Single edits to a minibinder against a YwqK family antitoxin

The target was a bacterial toxin-antitoxin system YwqK family antitoxin, possibly a single domain of it.

Target sequence: MSPDPHTGMIEYADGSKVWYRDGQLHREDGPAIEYADGRKEWYRDGQLHREDGPAIEYADGRKEWYRDGQRHREDGPAIEYANGSKVWYRDGQRHREDGPAIEYADGRKEWYRDGQRVQTP

Starting binder, the first reference: MEEEKEEIVRKMLASAFKALKFLRKLEDIVDKPGFDDLSEEIKKIIDEARKGVIKFLYFLLQLLKEL

In silico complex, binder last:
């Protein structure tokens, strides 16, 4: 297969690597950005996206799920903080139908529906 | 002349990647559970800025390939 002239990889002086296709951040079999500090970001056609795992893996263990550039996860929190806190998102908005949309590491909880804070039951 | 243009574009690419990294650092500062309402608005603003930097990277990559 001939190389696509708009597909490639750039390595920066600090060791970070960026993959692109058609001039957009993109990589089919791995993260499209590998930062020198260990953070990794998955992109599809210029948007944060990963179907089978977090689209951002932070060096400290924090993880974030994205679909088509928006924070989103159907069956679990879309942000898992390194300290154990968790936040649920649907289509870029804090949201959880059957429980708190924010579970703090210290046990506090907050409820949101379509980005709006709601009262606890 | 073309060599000078390529050098300028490569410097812009490096600077644009630095901008992307700084936007990440800003998000890391505000992305604390205790600032959820404020951090949510700031995250939205940072997300739009990130999209803009990515579009700029795209433009710069096209310029580089035409040189």
């Amino acid at each position: 297969m001939s190389p696509d002239p708009h597909t490639g990889m750039i390595e920066y002086a600090d060791g970070s690597k960026v993959w692109y296709r058609d001039g957009q951040l993109h990589r089919e079999d791995g993260p499209a950005i590998e930062y020198a500090d260990g953070r990794k970001e998955w992109y599809r056609d210029g948007q944060l996206h990963r179907e089978d795992g977090p689209a951002i893996e932070y060096a400290d263990g924090r993880k974030e799920w994205y679909r088509d550039g928006q924070r989103h996860r159907e069956d679990g929190p879309a942000i898992e903080y390194a300290n154990g806190s968790k936040v649920w998102y649907r289509d870029g908005q804090r949201h959880r139908e059957d429980g708190p949309a924010i579970e703090y590491a210290d046990g506090r909880k907050e409820w949101y529906r379509d980005g709006q804070r709601v009262q606890t039951p | 002349m073309e060599e000078e243009k390529e050098e300028i574009v490569r410097k812009m690419l490096a600077s644009a990647f630095k901008a992307l990294k700084f936007l990440r650092k800003l998000e890391d500062i505000v992305d604390k559970p205790g600032f959820d309402d404020l951090s949510e608005e700031i995250k939205k603003i940072i997300d739009e800025a990130r999209k803009g930097v990515i579009k700029f990277l795209y433009f710069l990559l096209q310029l580089l390939k035409e040189l």

All structures were computed, and every effect on binding was judged from a model of the interface rather than measured.

1. E40V replaced Glu40 in binder helix 2, which hydrogen-bonded to target Tyr89 and lay against target Arg94. The design ranked lower than the reference and was dropped. The model could not place it reliably, so its contacts were unknown. Losing a polar, acidic side chain beside an arginine was a plausible cause.

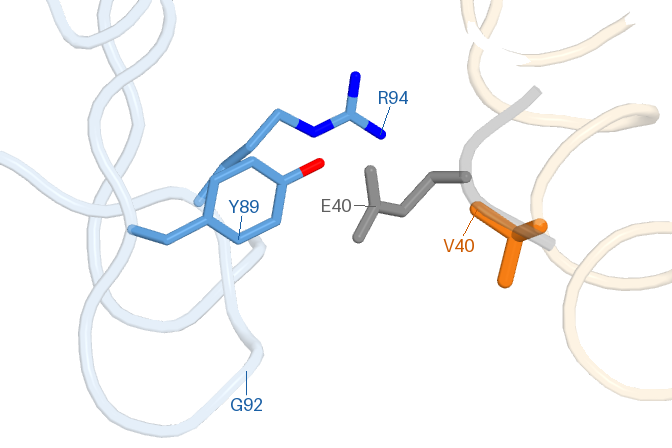
E40V near target Tyr89 and Arg94, with the old side chain gray, the new one orange and target residues blue. These views use one predicted model apiece and draw its polar contacts as dashes; the text follows the consensus of the predictions, so the two can differ.

2. R50M changed Arg50 in helix 2, which only grazed target Tyr43 and Leu48. The design scored level with the reference and was not kept. Met50 found no lasting partner, suggesting that this position contributed little.

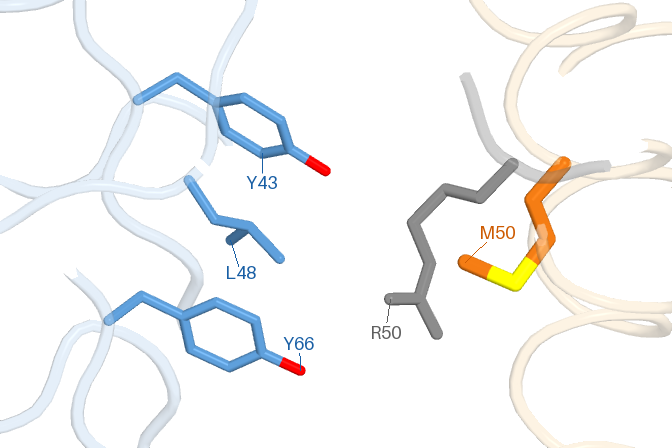
R50M with target Tyr43, Leu48 and Tyr66.

3. K43M removed a positive charge in helix 2 that sat close to the like charge of target Arg71. The ranking was essentially unchanged, and the reference stayed. Met43 made no consistent contact, while the binder loop gained backbone hydrogen bonds to target Arg94 and Tyr104 and lost a hydrogen bond to target Tyr81. Any repulsion from the lysine was probably minor.

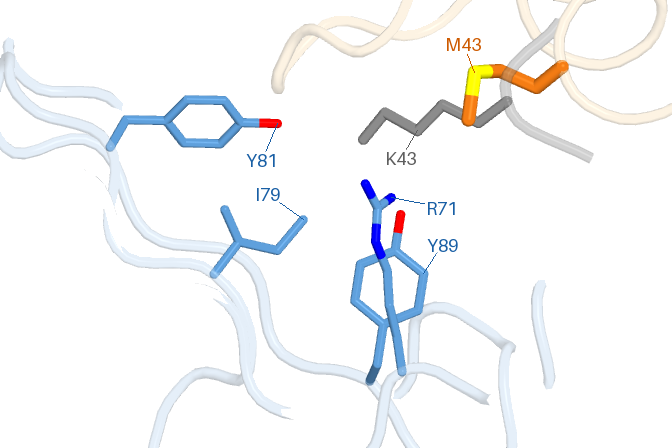
K43M with target Arg71, Tyr81 and Tyr89.

4. V30I enlarged Val30 in helix 1, which had no regular contact with the target. The design was an equivalent predicted binder and was set aside. Ile30 also remained out of contact, so the added carbon apparently had nothing on the target to cover.

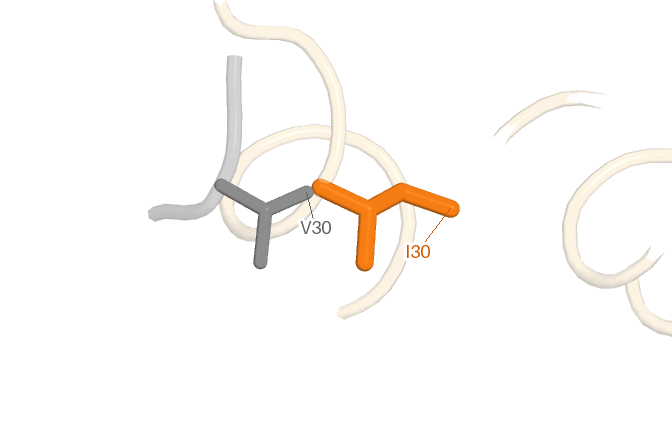
V30I, with no target residue near enough to be drawn.

5. D36S altered Asp36 in the binder loop, which rested on target Arg94, hydrogen-bonded to it through the backbone and lay near the like-charged target Glu110. The design ranked alongside the reference and was not retained. Ser36 only brushed Arg94, but binder Pro33 reached target Ser85 and binder Gly34 made a backbone hydrogen bond to target Tyr104. The gains and losses may have cancelled.

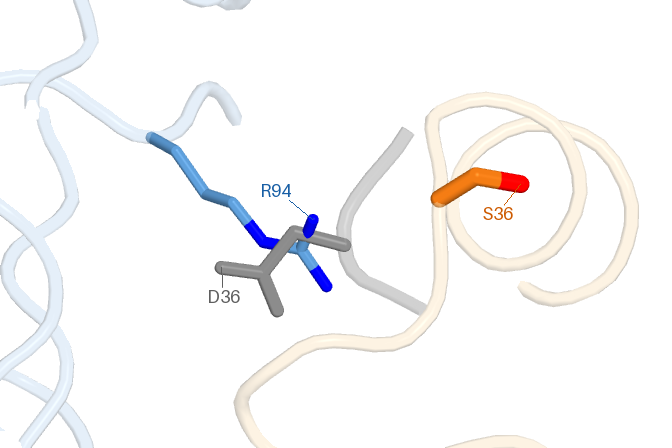
D36S beside target Arg94, with the old binder laid onto the new pose.

6. R24I replaced Arg24 in helix 1, which lay against target Tyr35 and Arg39, close to the latter's positive charge, and formed a salt bridge with target Asp37. Predicted binding held steady, and the edit was not kept. Ile24 preserved the packing without either charge interaction, which suggested that the attraction and repulsion had roughly balanced.

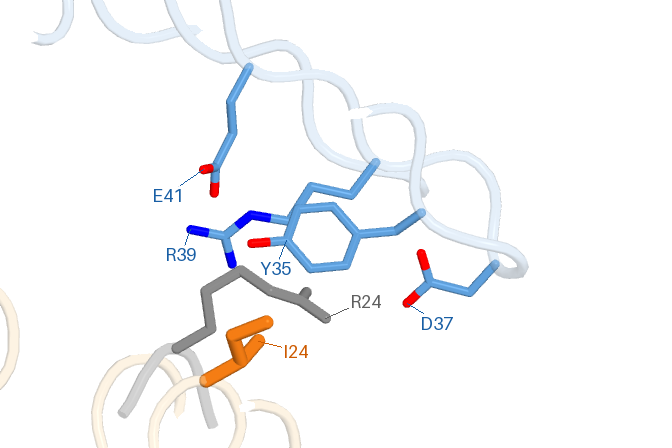
R24I with target Tyr35, Asp37 and Arg39.

7. Y58Q exchanged Tyr58 in helix 2, whose ring rested on target Gly23 and Gln24. The edit was predicted to stabilize the complex, and the design became the reference. Gln58 lay against target Gln24 and Leu25 and hydrogen-bonded to the Leu25 backbone, while binder Lys65 gained a salt bridge with target Asp22. A slender, flexible amide probably suited the exposed backbone of this target loop better than a rigid ring did.

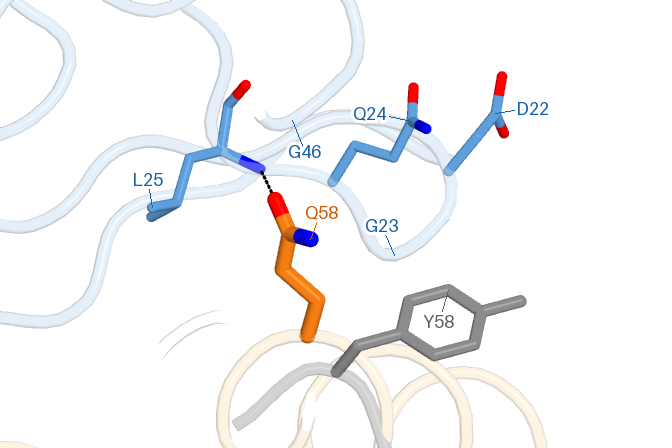
Y58Q with target Gly23, Gln24, Leu25 and Gly46.

8. Q62F put an aromatic ring in place of Gln62 in helix 2, which made only glancing contact with target Asp22 and Gly23. The design scored neither above nor below the reference and was left behind. Phe62 merely skimmed Gly23, and the ring seemed to find little surface to bury.

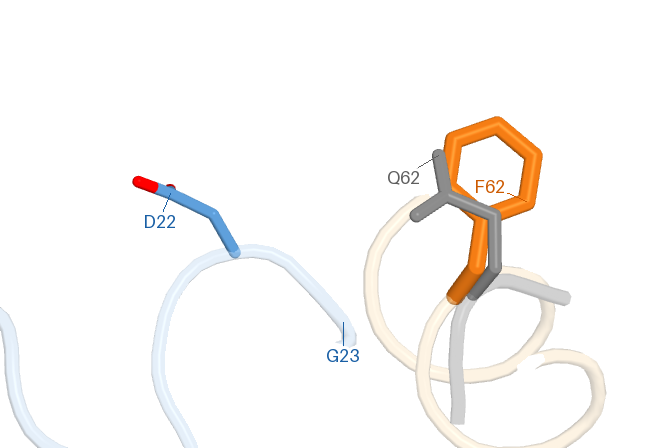
Q62F with target Asp22 and Gly23.

9. F35P changed Phe35 in the binder loop, which was in marginal contact with target Arg94. The design was a better predicted binder and took over as the reference, carrying Y58Q with it. Pro35 sat against target Glu110. Because proline restricts the backbone, it may have held the loop in a shape that fitted the target, although the contacts alone did not establish this.

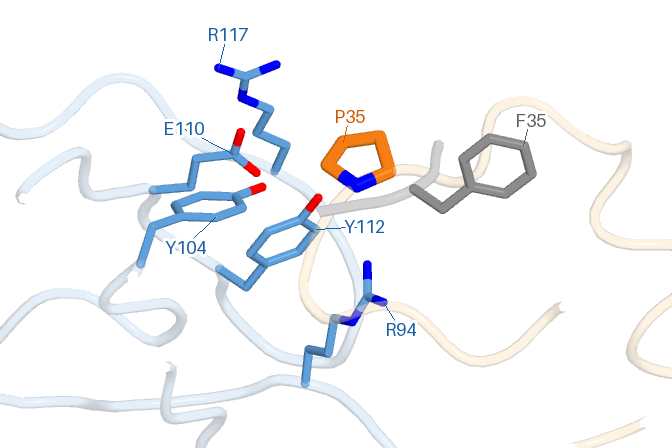
F35P with target Arg94, Tyr104, Glu110 and Tyr112.

10. Q58Y restored tyrosine in place of Gln58, which in the reference touched target Gln24, Leu25 and Gly46 and hydrogen-bonded to the Leu25 backbone. The design scored below the reference and was discarded. Tyr58 returned to Gly23 and Gln24 without the hydrogen bond, and the binder loop's contacts were rearranged. Glutamine was thus favored both with and without Pro35, supporting the inference that its fit to the target backbone mattered.

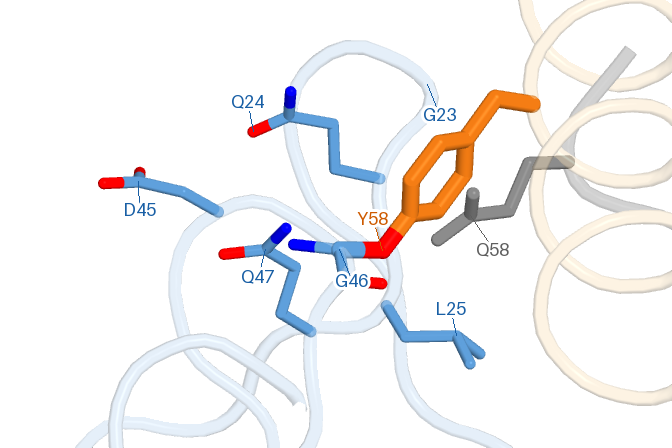
Q58Y with target Gly23, Gln24, Leu25 and Gly46.

11. F17T shortened Phe17 in helix 1, which lay among target Tyr12, Ser16, Val18, Ile33 and Tyr35. The edit was predicted to destabilize the complex severely, and the reference stood. Thr17 touched and hydrogen-bonded to Tyr12 but no longer reached the rest of the patch. The new hydrogen bond evidently could not make up for the nonpolar surface that the ring had buried.

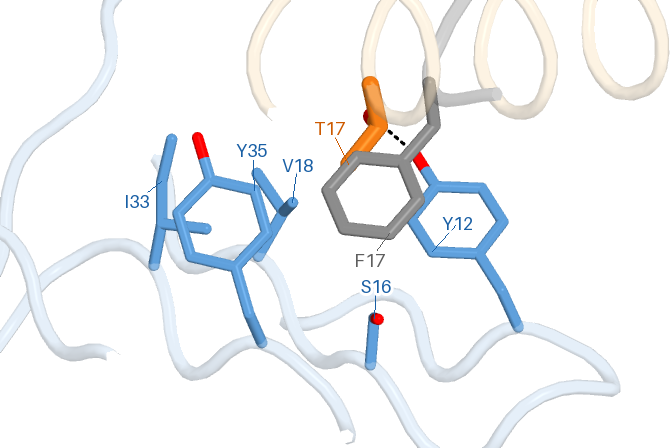
F17T with target Tyr12, Ser16, Val18, Ile33 and Tyr35.

12. L61I swapped Leu61 in helix 2, which rested on target Tyr20 and Gly23, for its isomer. The design tied with the reference and was not adopted. Ile61 kept those contacts and also reached target Ile10, so the site appeared to accept either branched side chain.

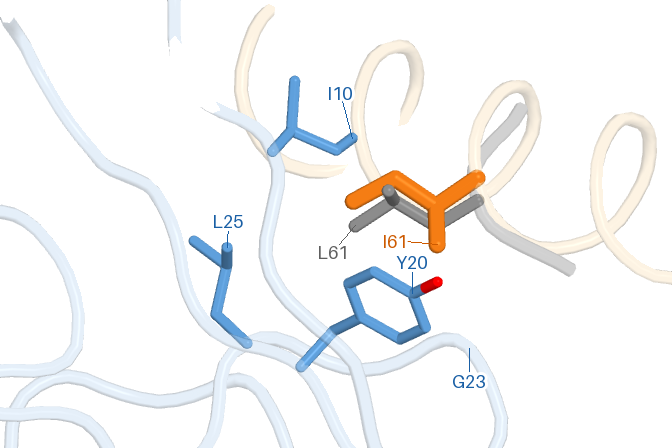
L61I with target Ile10, Tyr20 and Gly23.

13. L57Y enlarged Leu57 in helix 2, which lay against target Leu25. The design ranked higher and became the reference, retaining Y58Q and F35P. Tyr57 stayed on Leu25, extended to target Val18 and hydrogen-bonded to target Tyr12, while binder Lys65 gained contact with target His6. The ring probably covered more of the nonpolar patch that binder Phe17 also used, with its hydroxyl finding a polar partner there.

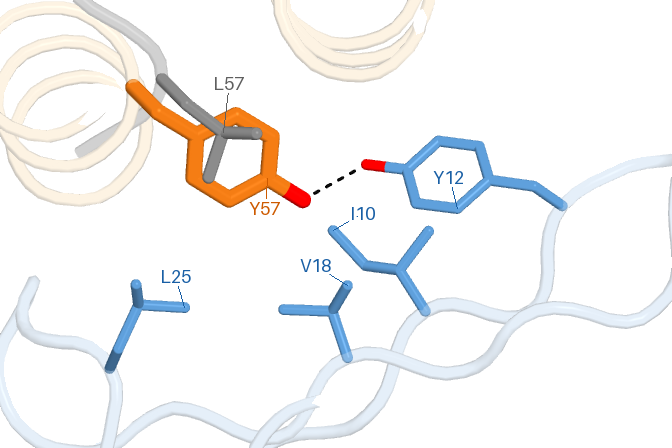
L57Y with target Tyr12, Val18 and Leu25.

14. R24A truncated Arg24, which in this reference lay against the like-charged target Arg39 and formed a salt bridge with target Glu41. The design scored on a par with the reference and was not kept. Ala24 still touched Arg39, but the pose shifted. Binder Glu27 took over the salt bridge to Arg39 from binder Asp28 and hydrogen-bonded to target Tyr58, while the binder loop lost contacts with target Tyr81. As with R24I, the arginine appeared dispensable, perhaps helped here by these compensating contacts.

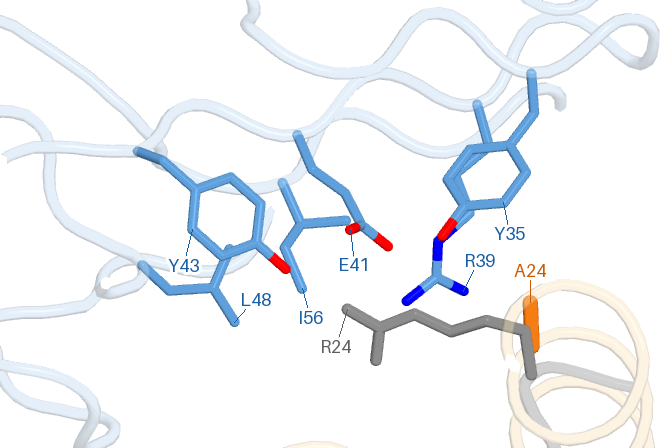
R24A with target Tyr35, Arg39 and Glu41.

15. R50K kept the positive charge of Arg50, which at this stage lightly touched target Leu48 and Tyr66. No clear change in rank followed, and the reference stayed. Lys50 sat near the like charge of target Arg39, and binder Glu27 gained a salt bridge with that residue as the binder loop lost some contacts. Together with R50M, this suggested a peripheral position.

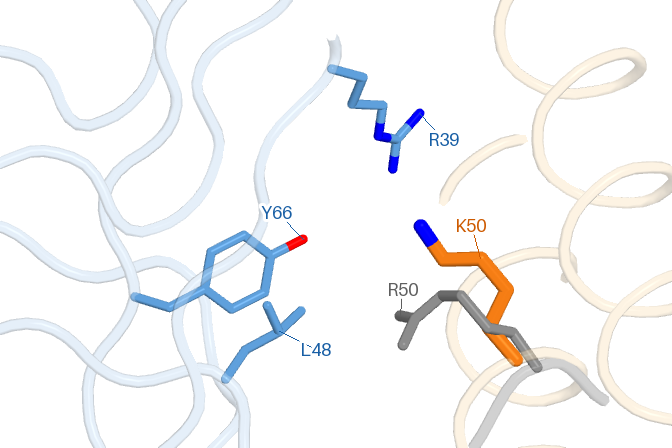
R50K with target Arg39, Leu48 and Tyr66.

16. Q62K introduced a positive charge at Gln62, still at the fringe of target Asp22 and Gly23. The design was neither a better nor a poorer predicted binder and was set aside. Lys62 rested on Gly23 without forming a salt bridge to Asp22, and binder Lys65 lost its packing against target His6 and Asp22. A nearby acid was apparently not enough to make the added charge useful.

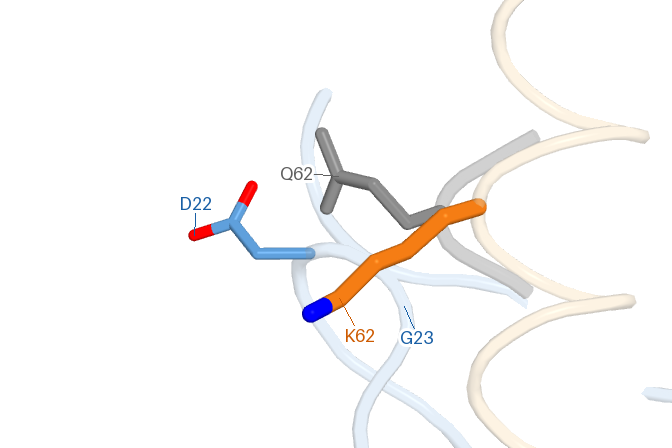
Q62K with target Asp22 and Gly23.

17. L61M placed an unbranched side chain at Leu61, which lay on target Tyr20 and Gly23. The design was a poorer predicted binder and was dropped. Met61 additionally reached target Gln24 and Leu25, but binder Gln58 lost contact with target Gly46, and binder Lys65 with target Asp22. Since isoleucine had been tolerated, the longer, more flexible methionine may have disturbed its neighbors' fit.

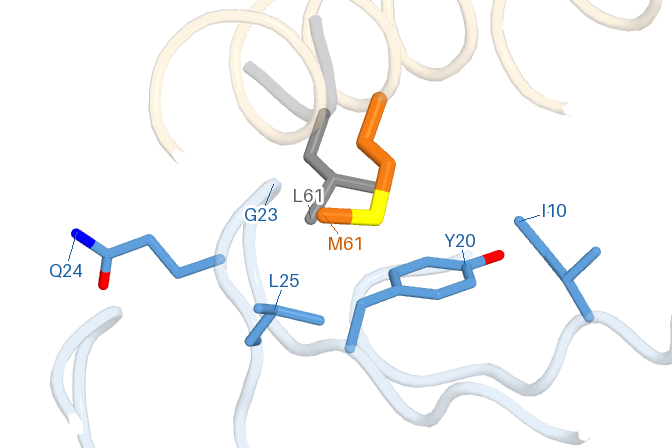
L61M with target Tyr20, Gly23, Gln24 and Leu25.

18. A14E added an acidic side chain at Ala14 in helix 1, which touched target Tyr12. The design ranked about equally with the reference and was not carried forward. Glu14 kept the same contact and gained no polar partner, suggesting that there was room for the side chain but little use for its charge.

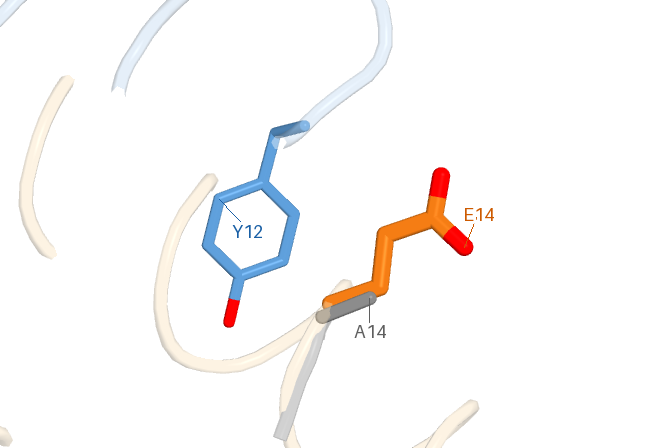
A14E with target Tyr12.

The best design overall was design 13, which combined Y58Q, F35P and L57Y. It ranked far higher than the starting binder, and its interface was predicted with confidence.

Final binder: MEEEKEEIVRKMLASAFKALKFLRKLEDIVDKPGPDDLSEEIKKIIDEARKGVIKFYQFLLQLLKEL

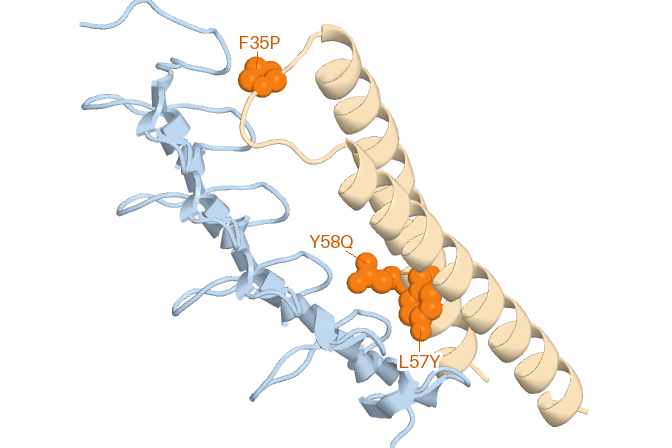
The final complex, with the target pale blue, the binder pale orange and the side chains that differ from the start shown as orange spheres.

The predictions favored an interface built on aromatic packing against the target's strands. Binder Phe17 covered target Tyr12, Ser16, Val18, Ile33 and Tyr35, and binder Tyr57 joined it on Val18 while hydrogen-bonding to Tyr12. Beside them, position 58 favored a glutamine, which in the final model hydrogen-bonded to the backbone of target Leu25 and Gly46. Position 61 favored a branched nonpolar residue, leucine or isoleucine, over target Tyr20 and Gly23.

At the other end of the interface, the predictions favored proline at binder position 35, finally resting on target Arg94 and Tyr112, and the retention of binder Glu40, which formed a salt bridge with Arg94. Salt bridges from binder Lys21, Asp28 and Asp31 to target Asp14, Arg39 and Arg62, respectively, were also modelled, although no edit tested them.

The substitutions to avoid, by these predictions, were above all a small polar residue such as threonine at binder position 17, and also valine at 40, tyrosine at 58 and methionine at 61. Binder positions 14, 24, 30, 36, 43, 50 and 62 tolerated the edits tried, but adding bulk or removing a nearby like charge at these positions brought no clear predicted gain.